# Fitting an antibody to the Enterocin A Immunity protein

How can a binder grip a surface where charged and oily side chains lie side by side? This largely helical site on the Enterocin A Immunity protein from Streptococcus mixes carboxylates, lysines and arginine with isoleucines and tyrosines. Covering the nonpolar groups is favorable, but charges stripped of water need new partners.

Target sequence: MRGLKWFSGGVERRREAIIILEELIQNIKCDSQLLPLKDILISYECELKKGSISIPYTLSRMNIEISNVLIENALHLSEIQSNQIKKLRELSNIRYGY

Starting antibody Fv: VH: EVQLVESGGGLVKPGGSLRLSCAASGFTFSKKSMSWVRQTPEKRLEWVATIEFDGREKYFPDSVQGRFTISRDNAKNSLYLQMNSLRAEDTAVYYCARLRGLTPYSAFGSWGQGTTVTVSS VL: DIVMTQTPLSLSVTPGQPASISCKSSQSLSGSSGSINLNWYLQKPGQSPQLLIYLLSHRASGVPDRFSGSGSGTDFTLKISRVEAEDVGVYYCLQTFENPLTFGGGTKVEIK

In silico complex, binder last:
Amino acid sequence: MRGLKWFSGGVERRREAIIILEELIQNIKCDSQLLPLKDILISYECELKKGSISIPYTLSRMNIEISNVLIENALHLSEIQSNQIKKLRELSNIRYGY
Amino acid sequence: EVQLVESGGGLVKPGGSLRLSCAASGFTFSKKSMSWVRQTPEKRLEWVATIEFDGREKYFPDSVQGRFTISRDNAKNSLYLQMNSLRAEDTAVYYCARLRGLTPYSAFGSWGQGTTVTVSS
Amino acid sequence: DIVMTQTPLSLSVTPGQPASISCKSSQSLSGSSGSINLNWYLQKPGQSPQLLIYLLSHRASGVPDRFSGSGSGTDFTLKISRVEAEDVGVYYCLQTFENPLTFGGGTKVEIK
Repeated sequence: MRGLKWFSGGVERRREAIIILEELIQNIKCDSQLLPLKDILISYECELKKGSISIPYTLSRMNIEISNVLIENALHLSEIQSNQIKKLRELSNIRYGY
Repeated sequence: EVQLVESGGGLVKPGGSLRLSCAASGFTFSKKSMSWVRQTPEKRLEWVATIEFDGREKYFPDSVQGRFTISRDNAKNSLYLQMNSLRAEDTAVYYCARLRGLTPYSAFGSWGQGTTVTVSS
Repeated sequence: DIVMTQTPLSLSVTPGQPASISCKSSQSLSGSSGSINLNWYLQKPGQSPQLLIYLLSHRASGVPDRFSGSGSGTDFTLKISRVEAEDVGVYYCLQTFENPLTFGGGTKVEIK
């Protein structure tokens, strides 16, 4: 049972999120079909590196925006990319079946 | 087609109050962060306020902090700007703008036609 | 606050010729990943501003490829490879790197 305060876990989740974002951005490379996704991933990496006041809220918002971009642009991810997105979702306090 | 229609502008005396509205259509309003941006008579553009898609976070420059309030009603697809303690320098055309992303650091993607606020003695 | 300075204040261009607009920021707009939160808008006569370029160099939907954005650090440029009559208006840069979000003063582009 984890009785951790959200304040103590935010720094670790920030670091892990940035690592996953960098790996995902690198995996996308120059794939023009995934440009809409890459653009928001870069924006969130930048926001997290500035030291967002509410890391859990920022991660939750990021996962919502990723889902919106995937649906609105009918984007299809590789298995590796899909697993990286899954890892980003697992870092937030929101639990999804995807 | 995305449409943003501002209303509520007018002439008001210094120290007065005014409430602007923006009616949104052609997109899922509750999934988009929104801003107000104004254009002065000298044609300078100034960011005025941002509200996140869920209404949870709101942002203002120091020039309007404490005087202006931004709100949204996602059930009515409406964005609002309550302006209090108005000053002559608040005279401008006020635009409703939809952000490209959810973060408050996103570019303003779609803009309304604007509504004119004049603060004059 | 980040001050955004545009030059020139106005520009008169022969149709079909290139145009270049400068925007300088009072501090770097580069994030730690190298992203640059610099955007460009066009306000045509009698219209609202419209987004041309976001994140330094990405064209918004429907924006012709004759528009390109570039730059680094504090120096940014909007280029129009061949100016057309419909490009007339006032161009603004916007930094979205930090609050308060701040615009440049504008550059008026006219056809001569």

All structures and binding outcomes here are computed, not measured, and may be mistaken. Binder residues carry H: or L: for the heavy or light chain, and target residues have no prefix. Numbering is sequential along each chain.

At the start, CDR-H2 gathers around Tyr57 and Arg61, while H:Leu102 in CDR-H3 rests against Arg61, Ile64 and Glu65. The light chain meets the stretch from Leu35 to Lys50. Each trial mutates the working design, meaning the best one so far.

## Trial 1

Predicted binding after H:Gly101 to Ser and L:Ser33 to Lys is on par with that of the working design, so neither is kept. In CDR-H3, the glycine grazes Glu65, and the serine grazes Ile40 as well. In CDR-L1, L:Ser33 brushes Ile42 and Glu45, while the lysine brushes Glu22 and Glu45. Its charge complements theirs, but no salt bridge forms.

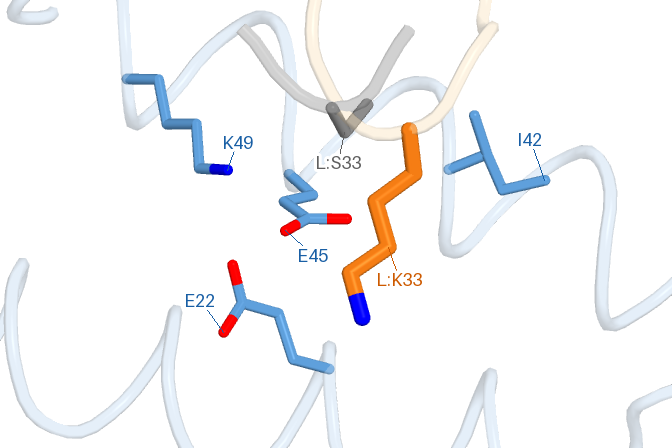
L:Ser33 to Lys near Glu22, Ile42, Glu45 and Lys49, with the old side chain gray, the new one orange and target residues blue. Each close-up shows one of several predicted models, with close polar atoms joined by dashes; the text follows the consensus of the predictions, so the two can differ.

## Trial 2

Our model suggests that H:Pro104 to Gly with L:Tyr54 to Pro greatly hinders recognition of the target. The CDR-H3 proline lightly touches Arg61, and the framework tyrosine hydrogen-bonds to Asp39. The variant cannot be placed reliably. Losing the tyrosine hydroxyl may matter, as may the altered backbone flexibility at either position.

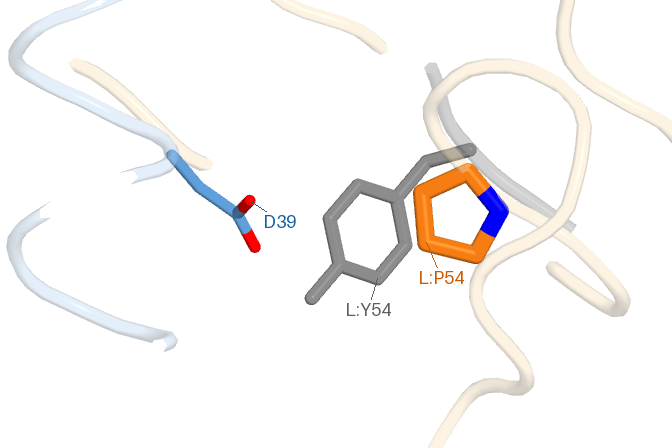
L:Tyr54 to Pro beside Asp39, overlaid on the earlier pose.

## Trial 3

As far as predicted binding goes, L:Ser33 to Leu with L:Tyr54 to Asp is highly detrimental. L:Ser33 has only faint contacts to lose, whereas L:Tyr54 has its hydrogen bond to Asp39. The new geometry is uncertain, but a carboxylate facing Asp39 would plausibly be repelled.

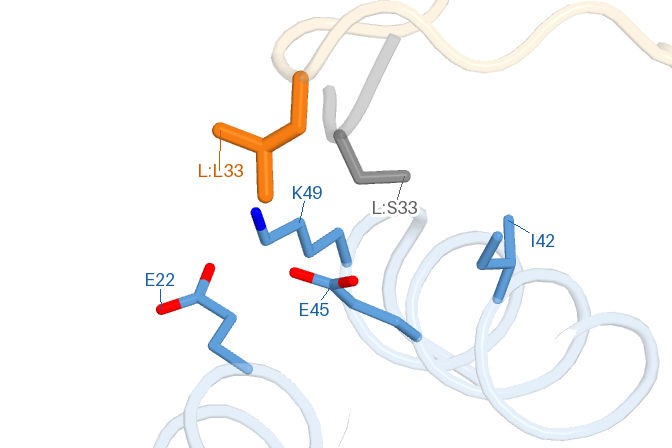
L:Ser33 to Leu near Glu22, Ile42, Glu45 and Lys49, overlaid on the earlier pose.

## Trial 4

Computed binding after H:Ser106 to Thr and L:Ser33 to His is better than that of the working design, and both mutations are carried forward. Where L:Ser33 merely skims Ile42 and Glu45, histidine lies against Glu22 and Ile25 and hydrogen-bonds to Gln26 and the Glu22 backbone. Its polar ring seems well suited to this mixed patch, although neighboring L:Ser32 stops packing against Lys49.

In CDR-H3, H:Ser106 has no lasting contact, and threonine just reaches Ser43. The contacts point toward the histidine, but the two contributions cannot be separated.

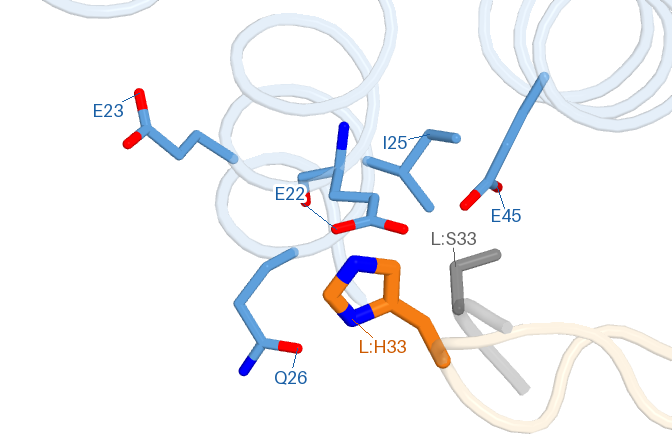
L:Ser33 to His near Glu22, Ile25 and Gln26, with the old binder overlaid on the new pose.

## Trial 5

Our model suggests that H:Tyr105 to Leu with L:Glu98 to Tyr severely hinders recognition. H:Tyr105 in CDR-H3 spreads across Ser43, Cys46 and Glu47, while L:Glu98 in CDR-L3 forms a salt bridge with Lys50. No dependable complex emerges for the variant. It gives up both a broad ring on the helix and a charge pair, and either loss could be costly.

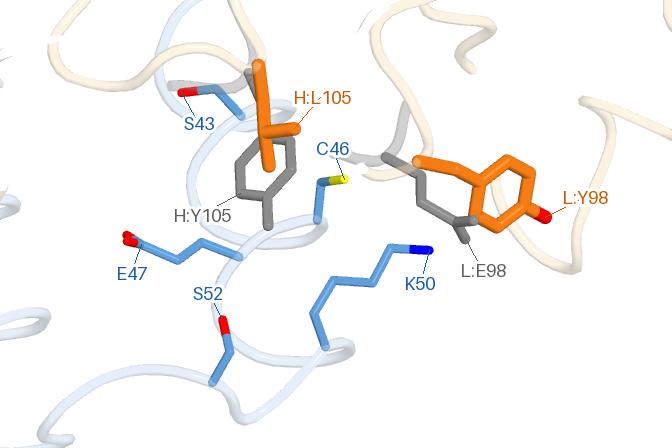
H:Tyr105 to Leu and L:Glu98 to Tyr near Ser43, Cys46, Glu47 and Lys50, overlaid on the earlier pose.

## Trial 6

For predicted binding, H:Glu52 to Leu with H:Tyr105 to Val is strongly detrimental. H:Glu52 in CDR-H2 hydrogen-bonds to Tyr57 and forms a salt bridge with Arg61, though it sits near the like-charged Glu47. The variant's placement is unresolved, but leucine can make neither polar interaction, and valine probably covers less helix than tyrosine.

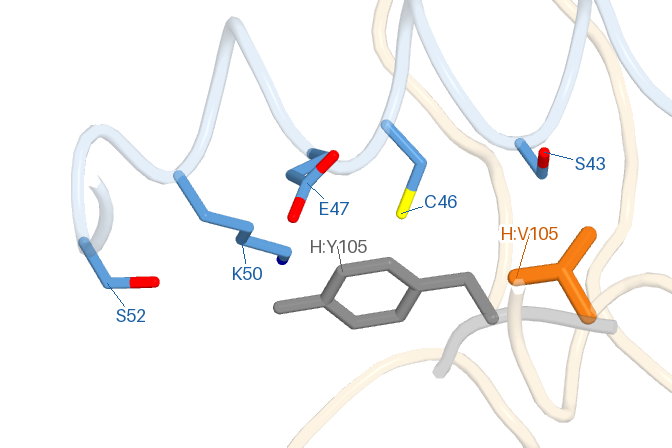
H:Tyr105 to Val near Ser43, Cys46 and Glu47, overlaid on the earlier pose.

## Trial 7

Modelled binding after H:Lys32 to Gly and H:Arg56 to Trp is far worse than that of the working design. Neither lysine nor glycine at this CDR-H1 position holds a steady target contact, and in CDR-H2 the tryptophan leans on Tyr57 as the arginine does. The contacts do not explain the drop.

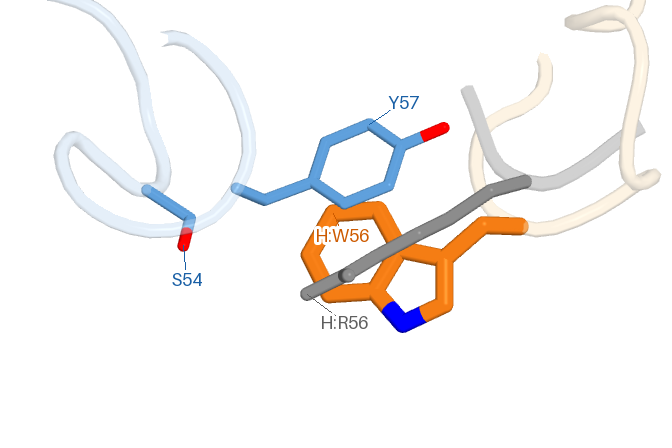
H:Arg56 to Trp beside Ser54 and Tyr57.

## Trial 8

Our model suggests that H:Tyr105 to Gln with L:Ser32 to His sharply impairs recognition. In the working design, L:Ser32 hydrogen-bonds to Glu22, Glu45 and Lys49. With no trustworthy pose for the variant, we can only infer that histidine may fit this network poorly, or that glutamine cannot replace the ring lying over Ser43, Cys46 and Glu47.

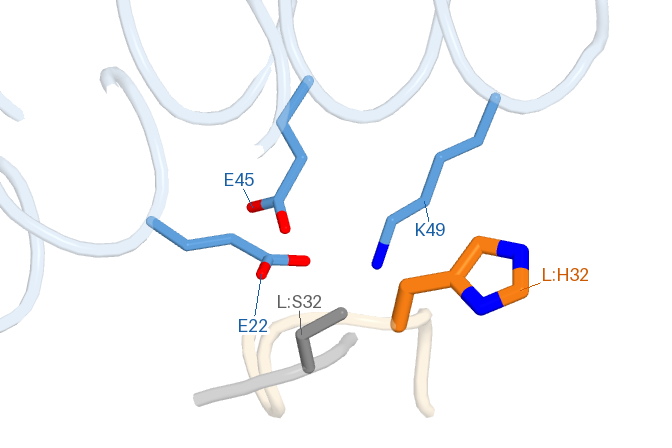
L:Ser32 to His near Glu22, Glu45 and Lys49, overlaid on the earlier pose.

## Trial 9

As far as computed binding goes, H:Gly101 to Asn with L:His58 to Leu is very detrimental. Glycine only grazes Ile40 and Glu65, whereas asparagine presses against Ile40 and hydrogen-bonds to Asp39 and Ser43. H:Tyr105 also gains contact with Lys50. In CDR-L2, however, leucine loses the histidine's contact with Leu35. That loss, or the cost of accommodating an amide, may outweigh the new hydrogen bonds.

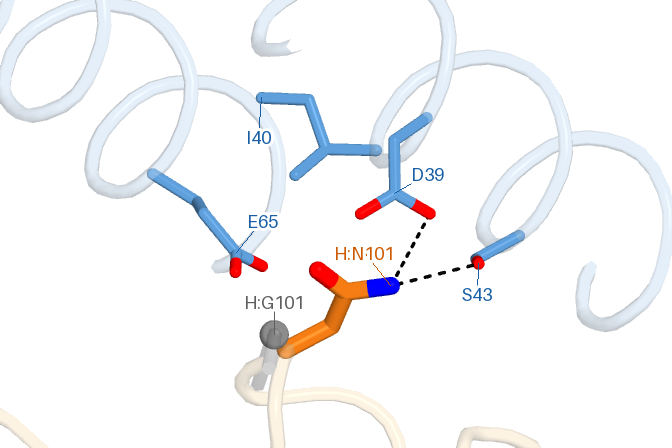
H:Gly101 to Asn among Asp39, Ile40, Ser43 and Glu65.

## Trial 10

Predicted binding after H:Asp54 to Asn and H:Leu102 to Phe is better than that of the working design, and both are carried forward. In CDR-H2, asparagine sheds the aspartate's charge and its packing against Tyr57 but keeps the hydrogen bond to that residue.

Going into this trial, H:Leu102 rests on Arg61 and Glu65. Phenylalanine covers Ile64 too and preserves the binder's backbone hydrogen bond to Glu65, while H:Thr103 gains contact with Glu47. A broad ring plausibly suits the isoleucine and the hydrocarbon stems of its charged neighbors, though either mutation could supply the gain.

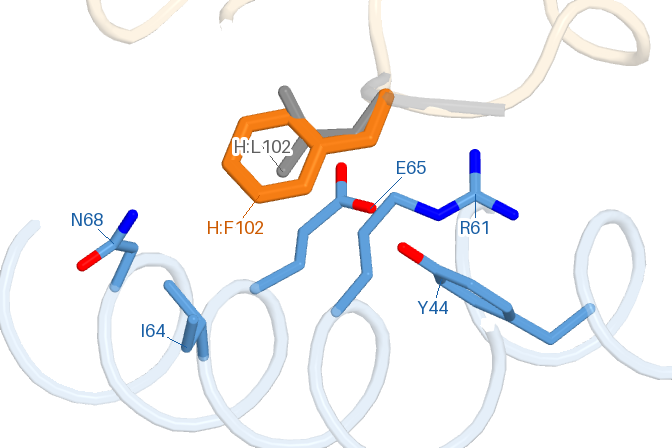
H:Leu102 to Phe among Tyr44, Arg61, Ile64, Glu65 and Asn68.

## Trial 11

Our model suggests that L:Ser32 to Glu with L:Glu98 to Asp leaves recognition about the same, so the working design stands. L:Glu32 loses the serine's hydrogen bonds and puts a negative charge near Glu22. L:Glu98 by now has no steady contact, but aspartate forms a salt bridge with Lys50, and the L:Phe97 backbone gains a hydrogen bond to that lysine. Losses and gains may cancel.

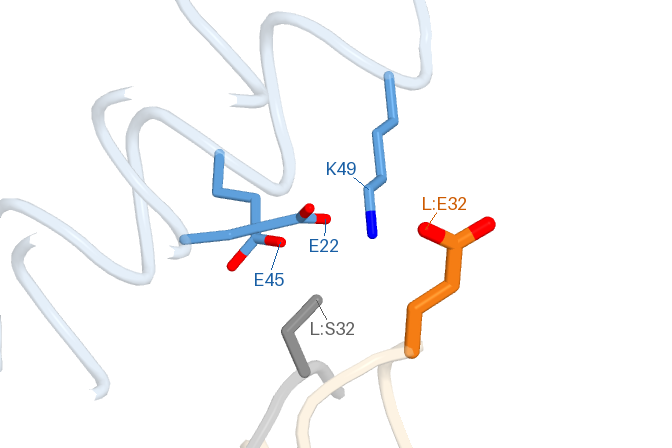
L:Ser32 to Glu near Glu22, Glu45 and Lys49.

## Trial 12

For modelled binding, H:Glu52 to Gln with L:Phe97 to Ile is detrimental. Glutamine avoids the repulsion from Glu47 and hydrogen-bonds to Tyr57 and Arg61, but forfeits the salt bridge and the packing against Tyr57. H:Thr103 also stops resting on Glu47. In CDR-L3, phenylalanine skims Cys46, and isoleucine skims Cys46 and Lys50. The lost charge pair is a plausible cause, though it is not tested alone.

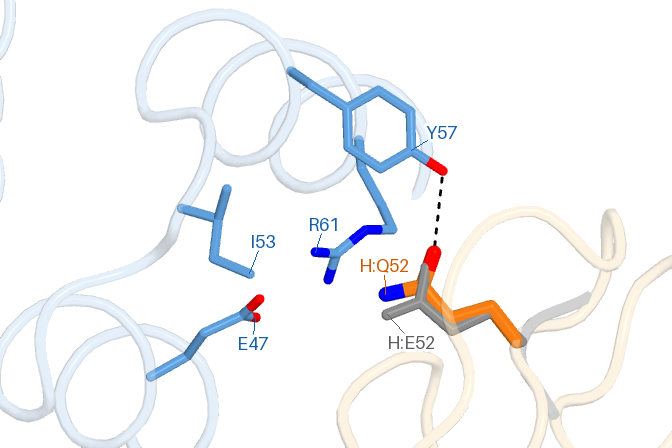
H:Glu52 to Gln among Glu47, Ile53, Tyr57 and Arg61.

## Trial 13

Binding after H:Gly101 to Leu and L:Tyr54 to Leu is expected to be far worse than that of the working design. The tyrosine now lies against Leu35 and Asp39, and the glycine lightly touches Ile40 and Glu65. How the variant sits is unclear, but added bulk in CDR-H3 or loss of the framework ring could spoil the fit.

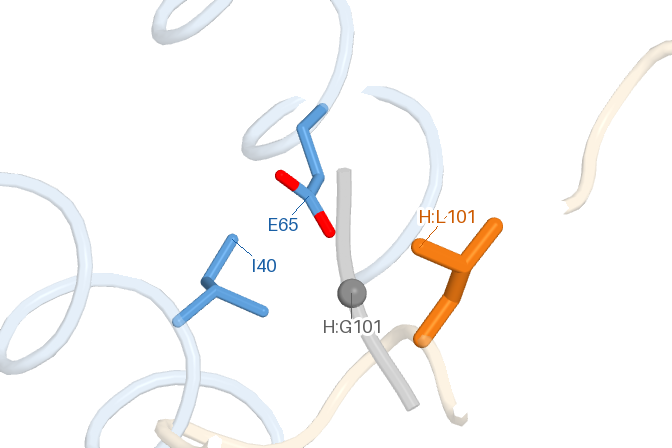
H:Gly101 to Leu near Ile40 and Glu65, overlaid on the earlier pose.

## Trial 14

Our model suggests that H:Gly101 to Lys with H:Thr106 to Gln greatly hinders recognition. Both original residues make only glancing contacts, glycine with Ile40 and Glu65, and threonine with Asp39 and Ser43. Nearby acids might seem to invite lysine, yet the variant finds no reliable placement. The longer side chains may lack room.

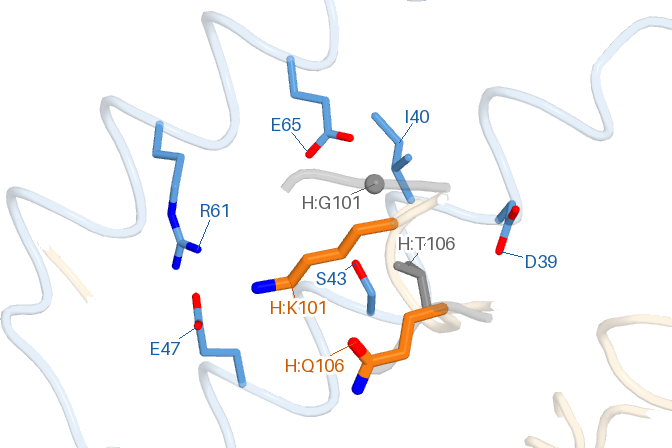
H:Gly101 to Lys and H:Thr106 to Gln near Asp39, Ile40, Ser43 and Glu65, overlaid on the earlier pose.

## Trial 15

As far as predicted binding goes, H:Arg56 to Val with H:Gly101 to Leu is highly detrimental. Valine retains the arginine's contact with Tyr57. Leucine fits against Asp39, Ile40 and Glu65 more fully than glycine, and L:Phe97 gains contact with Lys50. However, H:Thr103 loses its hydrogen bond to Ser43 and its packing against Ser43 and Glu47, suggesting that the leucine gains its contacts by displacing the loop.

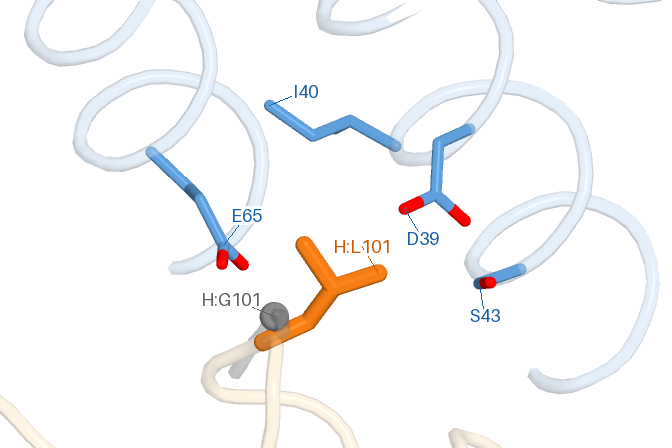
H:Gly101 to Leu among Asp39, Ile40, Ser43 and Glu65.

## What this target wants from a binder

The best design comes from trial 10 and is predicted to bind far better than the start, with a confidently modelled interface. It carries H:Asp54 to Asn, H:Leu102 to Phe, H:Ser106 to Thr and L:Ser33 to His.

Final sequence: VH: EVQLVESGGGLVKPGGSLRLSCAASGFTFSKKSMSWVRQTPEKRLEWVATIEFNGREKYFPDSVQGRFTISRDNAKNSLYLQMNSLRAEDTAVYYCARLRGFTPYTAFGSWGQGTTVTVSS VL: DIVMTQTPLSLSVTPGQPASISCKSSQSLSGSHGSINLNWYLQKPGQSPQLLIYLLSHRASGVPDRFSGSGSGTDFTLKISRVEAEDVGVYYCLQTFENPLTFGGGTKVEIK

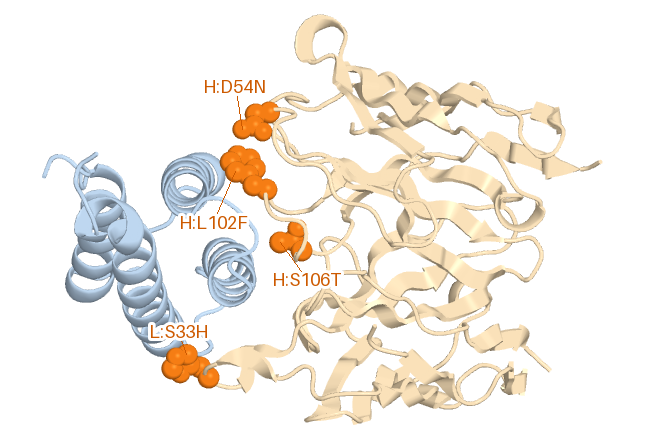
The final complex, with the target pale blue, the binder pale orange and side chains that differ from the start as orange spheres.

The predictions favor rings laid against the helices: H:Phe102 on Arg61, Ile64 and Glu65; H:Tyr105 on Ser43, Cys46 and Glu47; L:Tyr54 on Leu35 and Asp39; and L:His33 on Glu22 and Ile25. Around them, the favored design supplies matched polar partners. Acidic H:Glu52 pairs with Arg61, and basic H:Arg100 with Asp39. The amide of H:Asn54 bonds to Tyr57, the small hydroxyl side chain of H:Thr103 to Ser43, and that of L:Ser32 to Glu22, Glu45 and Lys49.

Because the mutations come in pairs, rules for single positions remain inferences. With that caution, the predictions favor keeping H:Gly101 small, as glycine or perhaps serine. They disfavor replacing H:Tyr105 or L:Tyr54 with nonaromatic residues, neutralizing H:Glu52, and adding bulk that wins local contacts at a neighbor's expense.